# Substitutions in a minibinder against an EF-hand domain-containing protein

The target was an EF-hand domain-containing protein from Mesangiospermae, or possibly one domain of it.

Target sequence: MENKAILKEWFERVDSEKTGSITAVQLKRALAVGNLELSISVVEQMIRMYDFDRNGTMSFEEFVALNKFLLKVQHAFSDLERGRGYLVPDDVYEALVKIGFSLDSPSFYSVCESFDQKKNGRFRLDDFMSLCIFVHSARNLFSSFDTAKQGRVTLDFNQFVYCTANCRI

Starting minibinder sequence: ERRRLAFYIDQIDRSGGNAAAAVFWANFGRGFSPESKRRMRRAVRRALRRARRRGATPEDEGNFDFALKFLQ

This is the structural model for those sequences.
């Protein structure tokens, strides 16, 4: 709470055009300085996670929410990478649990295979970040359909296409 | 906190005196103990000295000051 003033100052530095919101390009550039070489589609997904008015840009309050998520992801990664610069699947599972996600074995292995860019079982920070963005987006979409909190939803084909299109990175 | 601190300090040191990188990594130290913040501030100052040897601009100087503000 008391750190919002400094986050506002950082937000304003990222908002180089002084529009009051930041674009996916501006956010990608800000993240790239930390060696987070994320594709524009992943950065757009970060914005979509918090973009309630769907204008494709990120407000300050949404930036604060993103920053909280980034702290969780970064802390989980740094706890487990042990100086190697990457996580292995057992670490990825543990890191996801620390962040608040518990996937069953089929789901977990599918996600790991999908985000293993080098196909060597090693997940760098950018691989892990992309993976976390996907899982978080999937939960948000599932929750938007699971209004009764049943832990289960029924989707028709068009709804399924909608969900998969909105989680695709 | 010890592994996290070591990781972030290493990233700051590897940044080669890039002021924006110092800001980015300093953000992750905001919740650390005063002692850990002090150690991160030392890393930011090492990065600043490196930047000054390479002709740091007033904008770079401002960014390093901002990075230190994260770690107050």
């Amino acid at each position: 709470m008391e750190n919002k003033a400094i986050l506002k100052e950082w937000f304003e530095r990222v908002d180089s055009e002084k529009t009051g919101s930041i674009t996916a390009v501006q956010l990608k550039r800000a993240l790239a300085v930390g060696n987070l070489e994320l594709s524009i589609s992943v950065v757009e997904q970060m914005i979509r996670m918090y973009d309630f008015d769907r204008n494709g840009t990120m407000s300050f309050e949404e930036f604060v929410a993103l920053n909280k998520f980034l702290l969780k992801v970064q802390h989980a990664f740094s706890d487990l990478e042990r100086g190697r610069g990457y996580l292995v699947p057992d670490d990825v599972y543990e890191a996801l649990v620390k962040i608040g996600f518990s996937l069953d074995s089929p789901s977990f292995y599918s996600v790991c295979e999908s985000f293993d860019q080098k196909k060597n079982g090693r997940f760098r920070l950018d691989d892990f970040m992309s993976l976390c963005i996907f899982v978080h987006s999937a939960r948000n979409l599932f929750s938007s359909f699971d209004t009764a909190k049943q832990g289960r939803v029924t989707l028709d084909f068009n709804q399924f296409v909608y969900c998969t299109a909105n989680c695709r990175i | 906190e010890r592994r996290r601190l070591a990781f972030y300090i290493d990233q700051i040191d590897r940044s080669g005196g890039n002021a924006a990188a110092a800001v980015f990594w300093a953000n992750f130290g905001r919740g650390f103990s005063p002692e850990s913040k002090r150690r991160m501030r030392r890393a930011v100052r090492r990065a600043l000295r490196r930047a000054r040897r390479r002709g740091a601009t007033p904008e770079d100087e401002g960014n390093f000051d901002f990075a230190l503000k994260f770690l107050q």

However plausible they seem, all structures and binding effects here were computed, not measured.

## p.Arg4Pro

The substitution p.Arg4Pro, in binder helix 1, scored above the starting design and became the baseline. Arg4 had rested against target His75 and Asp79, forming a salt bridge with the latter, whereas proline touched only Asp79. These contacts did not explain the gain. Proline often suits the first turn of a helix, so the benefit may have come from the backbone.

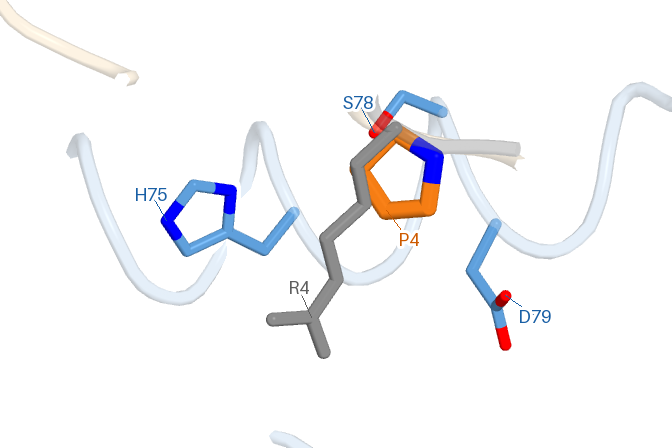
The p.Arg4Pro substitution, with the old side chain in gray, the new one in orange, and target His75, Ser78 and Asp79 in blue. Here and below, any dashes link polar atoms that lie close in one sampled model; the text counts only contacts that most of the models share.

## p.Tyr8Leu and p.Asp10Arg

With p.Tyr8Leu and p.Asp10Arg in helix 1, the design was more likely to bind, by the model, and both were kept. Tyr8 had lain against target Gln74 and His75 and hydrogen-bonded to His75; leucine only grazed Gln74. Asp10 had lacked a stable partner, but arginine formed a salt bridge with target Glu81. Elsewhere, binder Phe7 reached target Leu125, and binder Arg30 hydrogen-bonded to target Asn67. The new charge pair plausibly helped, though neither substitution was tested alone.

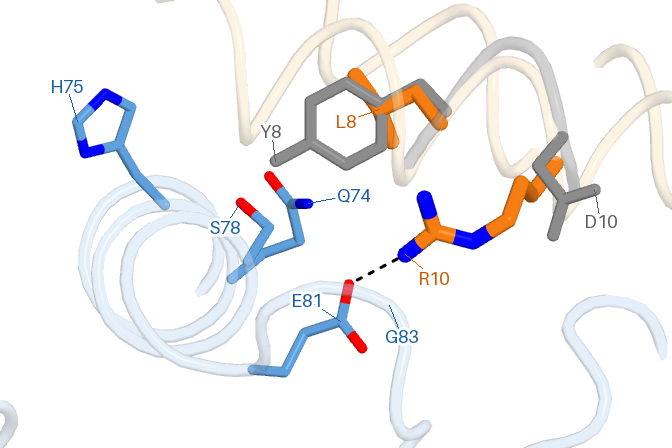
The p.Tyr8Leu and p.Asp10Arg substitutions beside target Gln74, His75 and Glu81.

## p.Phe70Gln

In helix 4, p.Phe70Gln scored below the baseline and was dropped. Phenylalanine had covered target Ile6 and Trp10, while glutamine retained only Ile6. The recently gained contacts with target Leu125 and Asn67 also disappeared. A polar amide was probably a poor replacement for a ring on this hydrophobic surface.

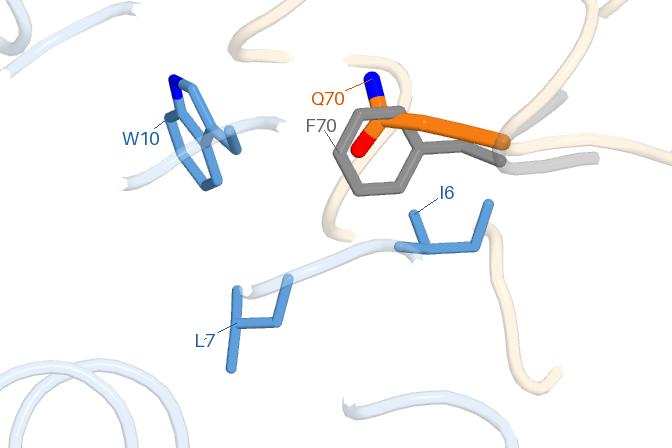
The p.Phe70Gln substitution with target Ile6, Leu7 and Trp10.

## p.Arg10Leu and p.Ala20Phe

Combining p.Arg10Leu in helix 1 with p.Ala20Phe in helix 2 made binding far less likely, by the model, so the baseline stood. Leucine could not maintain the salt bridge to target Glu81. Ala20 had fitted against target Val33, yet the larger phenylalanine found no lasting contact, and binder Arg30 lost its hydrogen bond to target Asn67. Lost charge, added bulk or both could have been responsible.

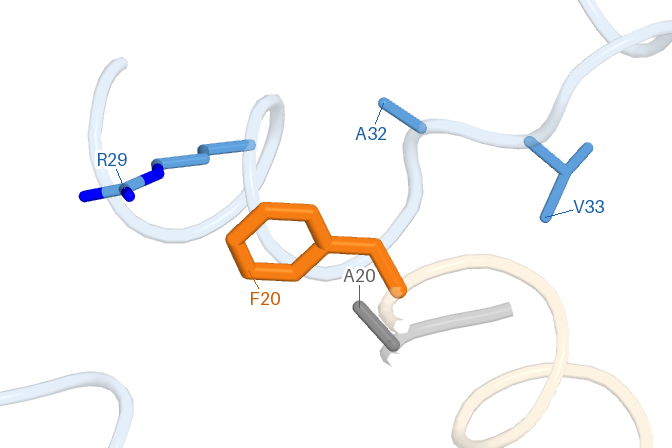
The p.Ala20Phe substitution near target Arg29, Ala32 and Val33.

## p.Phe7His, p.Leu8Phe and p.Phe66Asn

The variant carrying p.Phe7His and p.Leu8Phe in helix 1 and p.Phe66Asn in helix 4 scored far below the baseline and was discarded. It could not be placed reliably on the target, leaving its contacts unknown. Binder Phe7 had nestled among target Phe77, Ser78, Glu81 and Leu125, and binder Phe66 among target Ile6, Glu9, Trp10 and Arg13, while Leu8 had made little contact. Exchanging well-packed rings for smaller, more polar groups was a likely cause, although the extra bulk at position 8 could not be excluded.

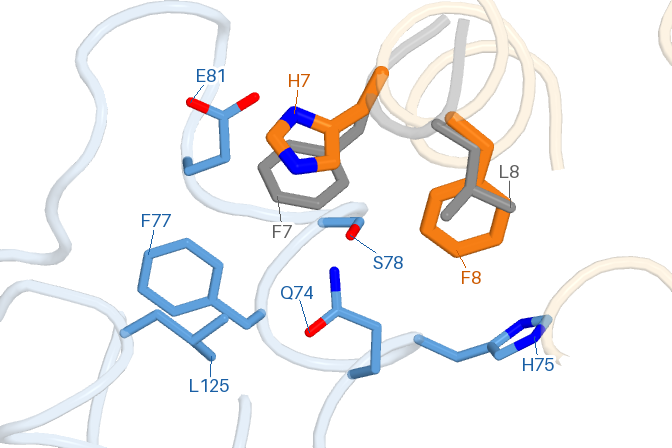
The p.Phe7His and p.Leu8Phe substitutions with target Gln74, Phe77, Ser78, Glu81 and Leu125.

## p.Lys69His

By the model, p.Lys69His in helix 4 left the design less likely to bind, and lysine stayed. Both side chains touched target Ile6, but only lysine formed a salt bridge with target Glu9. Histidine is shorter and mostly uncharged at neutral pH, which suggested that the charge pair mattered.

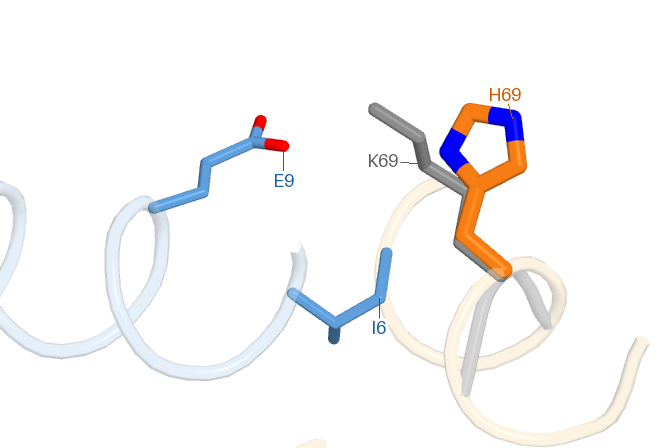
The p.Lys69His substitution beside target Ile6 and Glu9.

## p.Gly31Asn

The substitution p.Gly31Asn, in the loop after helix 2, scored above the baseline and was carried forward. Glycine had made no consistent contact, and asparagine merely brushed target Leu71. So light a touch hardly explained the result; replacing a flexible glycine may have steadied the loop.

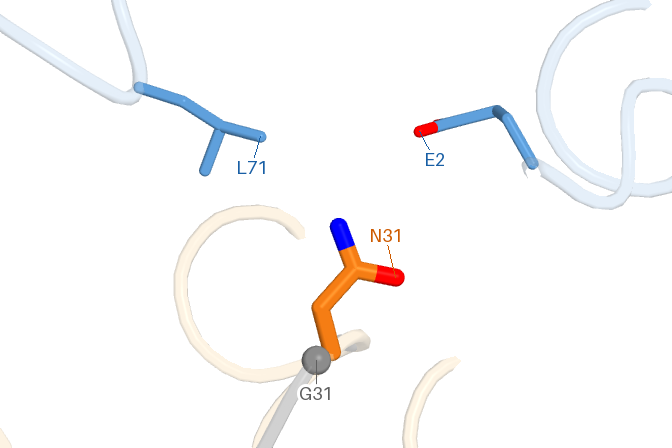
The p.Gly31Asn substitution with target Glu2 and Leu71.

## p.Phe7Tyr

On its own, p.Phe7Tyr in helix 1 scored about level with the baseline and was not adopted. Either ring sat against target Phe77, Ser78 and Glu81. The site apparently had room for the added hydroxyl but gained little from it.

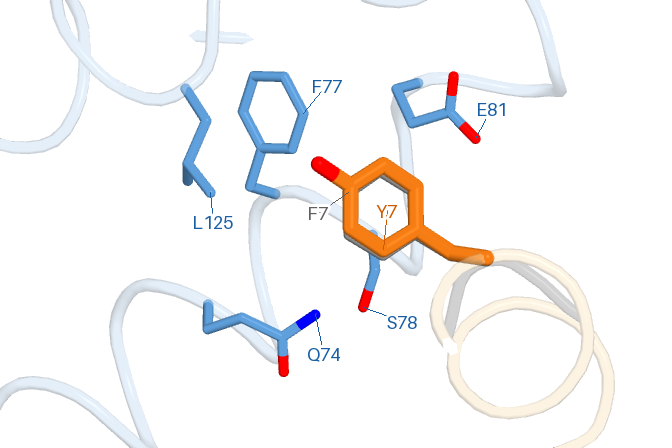
The p.Phe7Tyr substitution among target Phe77, Ser78 and Glu81.

## p.Pro4Arg, p.Arg30Met and p.Asn31Phe

Together, p.Pro4Arg in helix 1, p.Arg30Met in helix 2 and p.Asn31Phe in the loop scored far below the baseline, and none was retained. Like proline in this baseline, Arg4 touched target His75 and Asp79, and it added a hydrogen bond and a salt bridge to them, respectively. Binder Arg30 had paired with target Glu2, leaned on Leu7 and Leu71, and hydrogen-bonded to Asn67; methionine met only Asn3. Phe31 settled against target Asn3 and Leu71.

Contacts shifted elsewhere too: binder Phe7 gained target Gln74, binder Ala21 replaced Phe24 against target Val33, and binder Lys69 left target Ile6. Removing proline probably contributed, given the first variant, but the effects could not be separated.

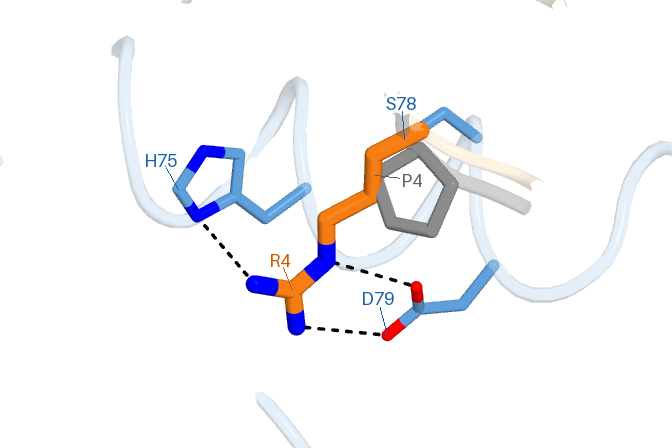
The p.Pro4Arg substitution facing target His75, Ser78 and Asp79.

## p.Pro4Leu and p.Phe7Thr

The helix 1 pair p.Pro4Leu and p.Phe7Thr gave a variant far less likely to bind, by the model, and was set aside. No dependable arrangement of the complex emerged. Pro4 had contacted target His75 and Asp79, and Phe7 the neighbouring surface around Phe77. Small, β-branched threonine would probably cover that surface poorly, though losing proline may also have hurt.

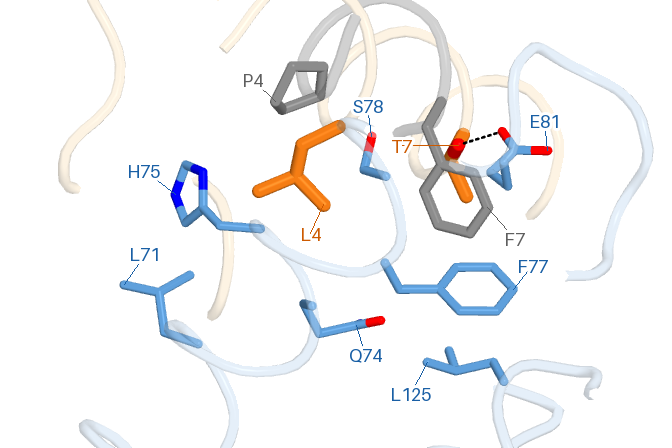
The p.Pro4Leu and p.Phe7Thr substitutions with target His75, Phe77, Ser78 and Glu81.

## p.Phe7Tyr, p.Arg30Met and p.Gly62Asp

A variant with p.Phe7Tyr in helix 1, p.Arg30Met in helix 2 and p.Gly62Asp in helix 4 scored above the baseline and replaced it. Tyr7 preserved the phenylalanine's contacts. Met30 gave up arginine's links to target Glu2, Asn67 and Leu71 and lay against Asn3 and Leu7, while binder Asn31 gained a hydrogen bond to target Asn3. Where Gly62 had scarcely reached target Arg13, aspartate formed a salt bridge.

Since tyrosine alone had made little difference, the gain probably came from Asp62, Met30 or the combination. Met30 had also appeared in a much poorer variant, a reminder that a group's outcome need not apply to each member.

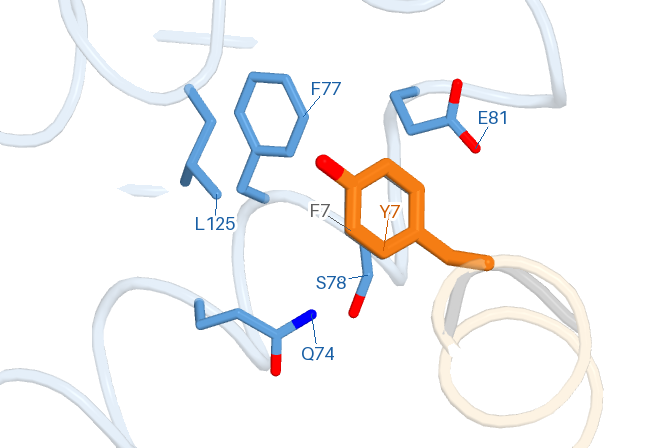
The p.Phe7Tyr substitution with target Gln74, Phe77, Ser78, Glu81 and Leu125.

## p.Pro4Tyr

Binding became far less likely, by the model, with p.Pro4Tyr in helix 1, so proline remained. Proline had sat against target His75, Ser78 and Asp79. Tyrosine instead lay along Leu71, Gln74 and His75, hydrogen-bonding to Gln74. Binder Trp25 lost target Leu125, and binder Arg3 no longer lay near the like-charged target Arg82. Neither the new bond nor the eased repulsion sufficed, perhaps because the large ring disturbed the seating of the helix.

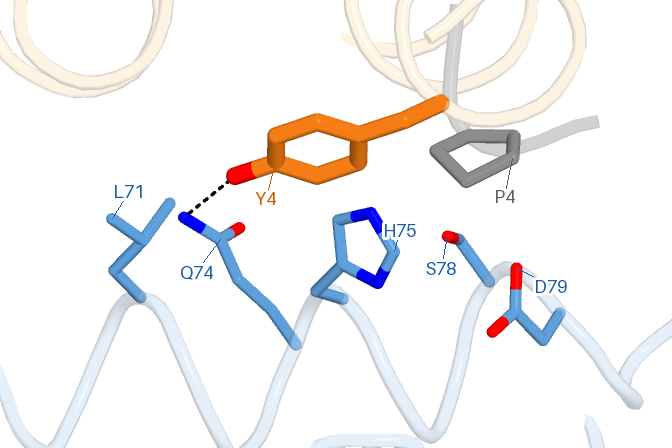
The p.Pro4Tyr substitution near target Leu71, Gln74, His75, Ser78 and Asp79.

## p.Ala20Gly

After p.Ala20Gly in helix 2, the design was about as likely to bind as before, by the model, and alanine was kept. Removing the methyl group left only a glancing contact with target Val33, suggesting that this packing contributed little.

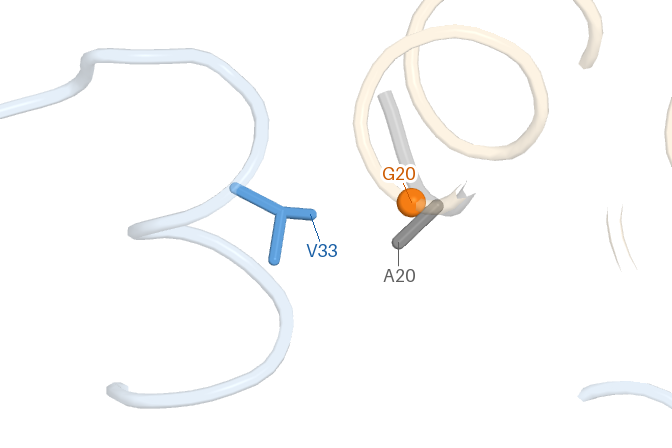
The p.Ala20Gly substitution beside target Val33.

## p.Tyr7Ile, p.Asn63Asp and p.Phe70Trp

Introducing p.Tyr7Ile in helix 1 with p.Asn63Asp and p.Phe70Trp in helix 4 produced a variant that scored far below the baseline and went no further. Its position on the target was too uncertain to assign contacts. Previously, Tyr7 had covered the surface around target Phe77, Asn63 had hydrogen-bonded to target Arg13, and Phe70 had rested on target Ile6 and Trp10. Losing the ring at position 7 fitted the earlier pattern, but the new charge or the larger indole could also have mattered.

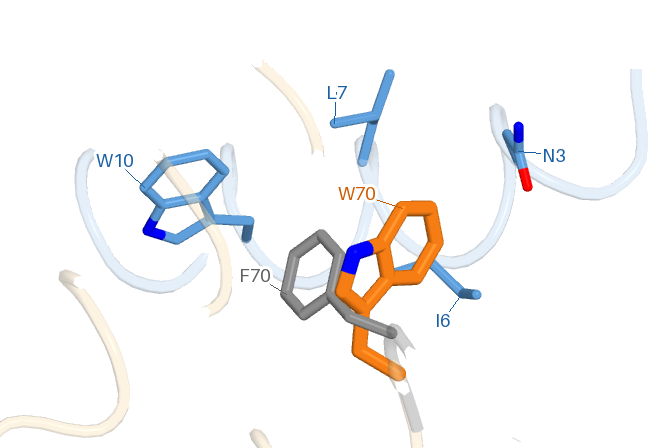
The p.Phe70Trp substitution, laid onto the earlier design's pose, with target Asn3, Ile6, Leu7 and Trp10.

## p.Pro4Arg and p.Met30Lys

With p.Pro4Arg in helix 1 and p.Met30Lys in helix 2, the variant scored below the baseline, which stayed unchanged. Arg4 again hydrogen-bonded to target His75 and paired with Asp79, but lacked proline's contact with Ser78. Lys30 traded packing against target Asn3 and Leu7 for a hydrogen bond to Asn67, and the backbone of binder Phe28 gained one to target His75. The added polar contacts apparently did not make up for losing proline, methionine or both.

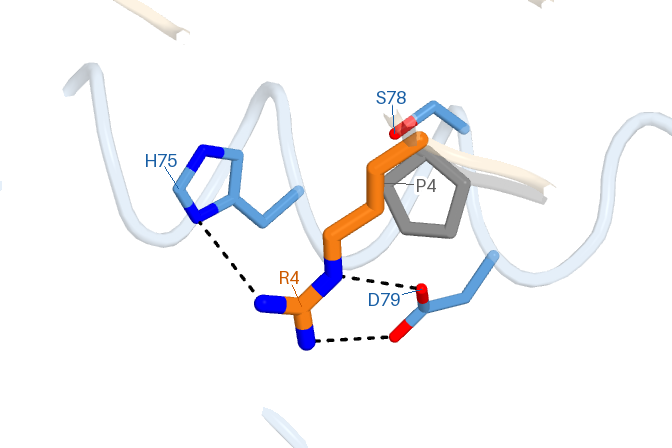
The p.Pro4Arg substitution alongside target His75, Ser78 and Asp79.

## The resulting design and what the target favored

The best design carried p.Arg4Pro, p.Phe7Tyr, p.Tyr8Leu, p.Asp10Arg, p.Arg30Met, p.Gly31Asn and p.Gly62Asp. By the model, it was far more likely to bind than the starting design, and its interface was predicted with confidence.

Final sequence: ERRPLAYLIRQIDRSGGNAAAAVFWANFGMNFSPESKRRMRRAVRRALRRARRRGATPEDEDNFDFALKFLQ

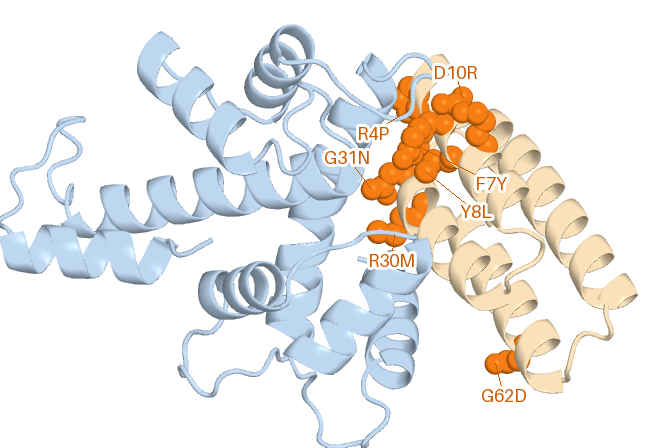
The whole final complex, with the target in pale blue, the binder in pale orange and side chains that differ from the start as orange spheres.

The predictions favored an aromatic interface: phenylalanine or tyrosine at binder position 7 against target Phe77, and phenylalanines at 66 and 70 over target Ile6 and Trp10, although position 66 was never changed alone. Binder Phe24, Trp25 and Phe28 supplied further packing but went untested. Complementary charges accompanied these rings, with binder Arg10, Asp62 and Lys69 facing target Glu81, Arg13 and Glu9, respectively; only the Lys69 pairing was probed in isolation.

The model also preferred proline at binder position 4 and asparagine at 31, and accepted methionine at 30 and a small residue at 20. It disfavored arginine or tyrosine at 4, even when they added polar contacts, along with histidine at 69, glutamine at 70, and every tested combination that removed the six-membered ring from position 7.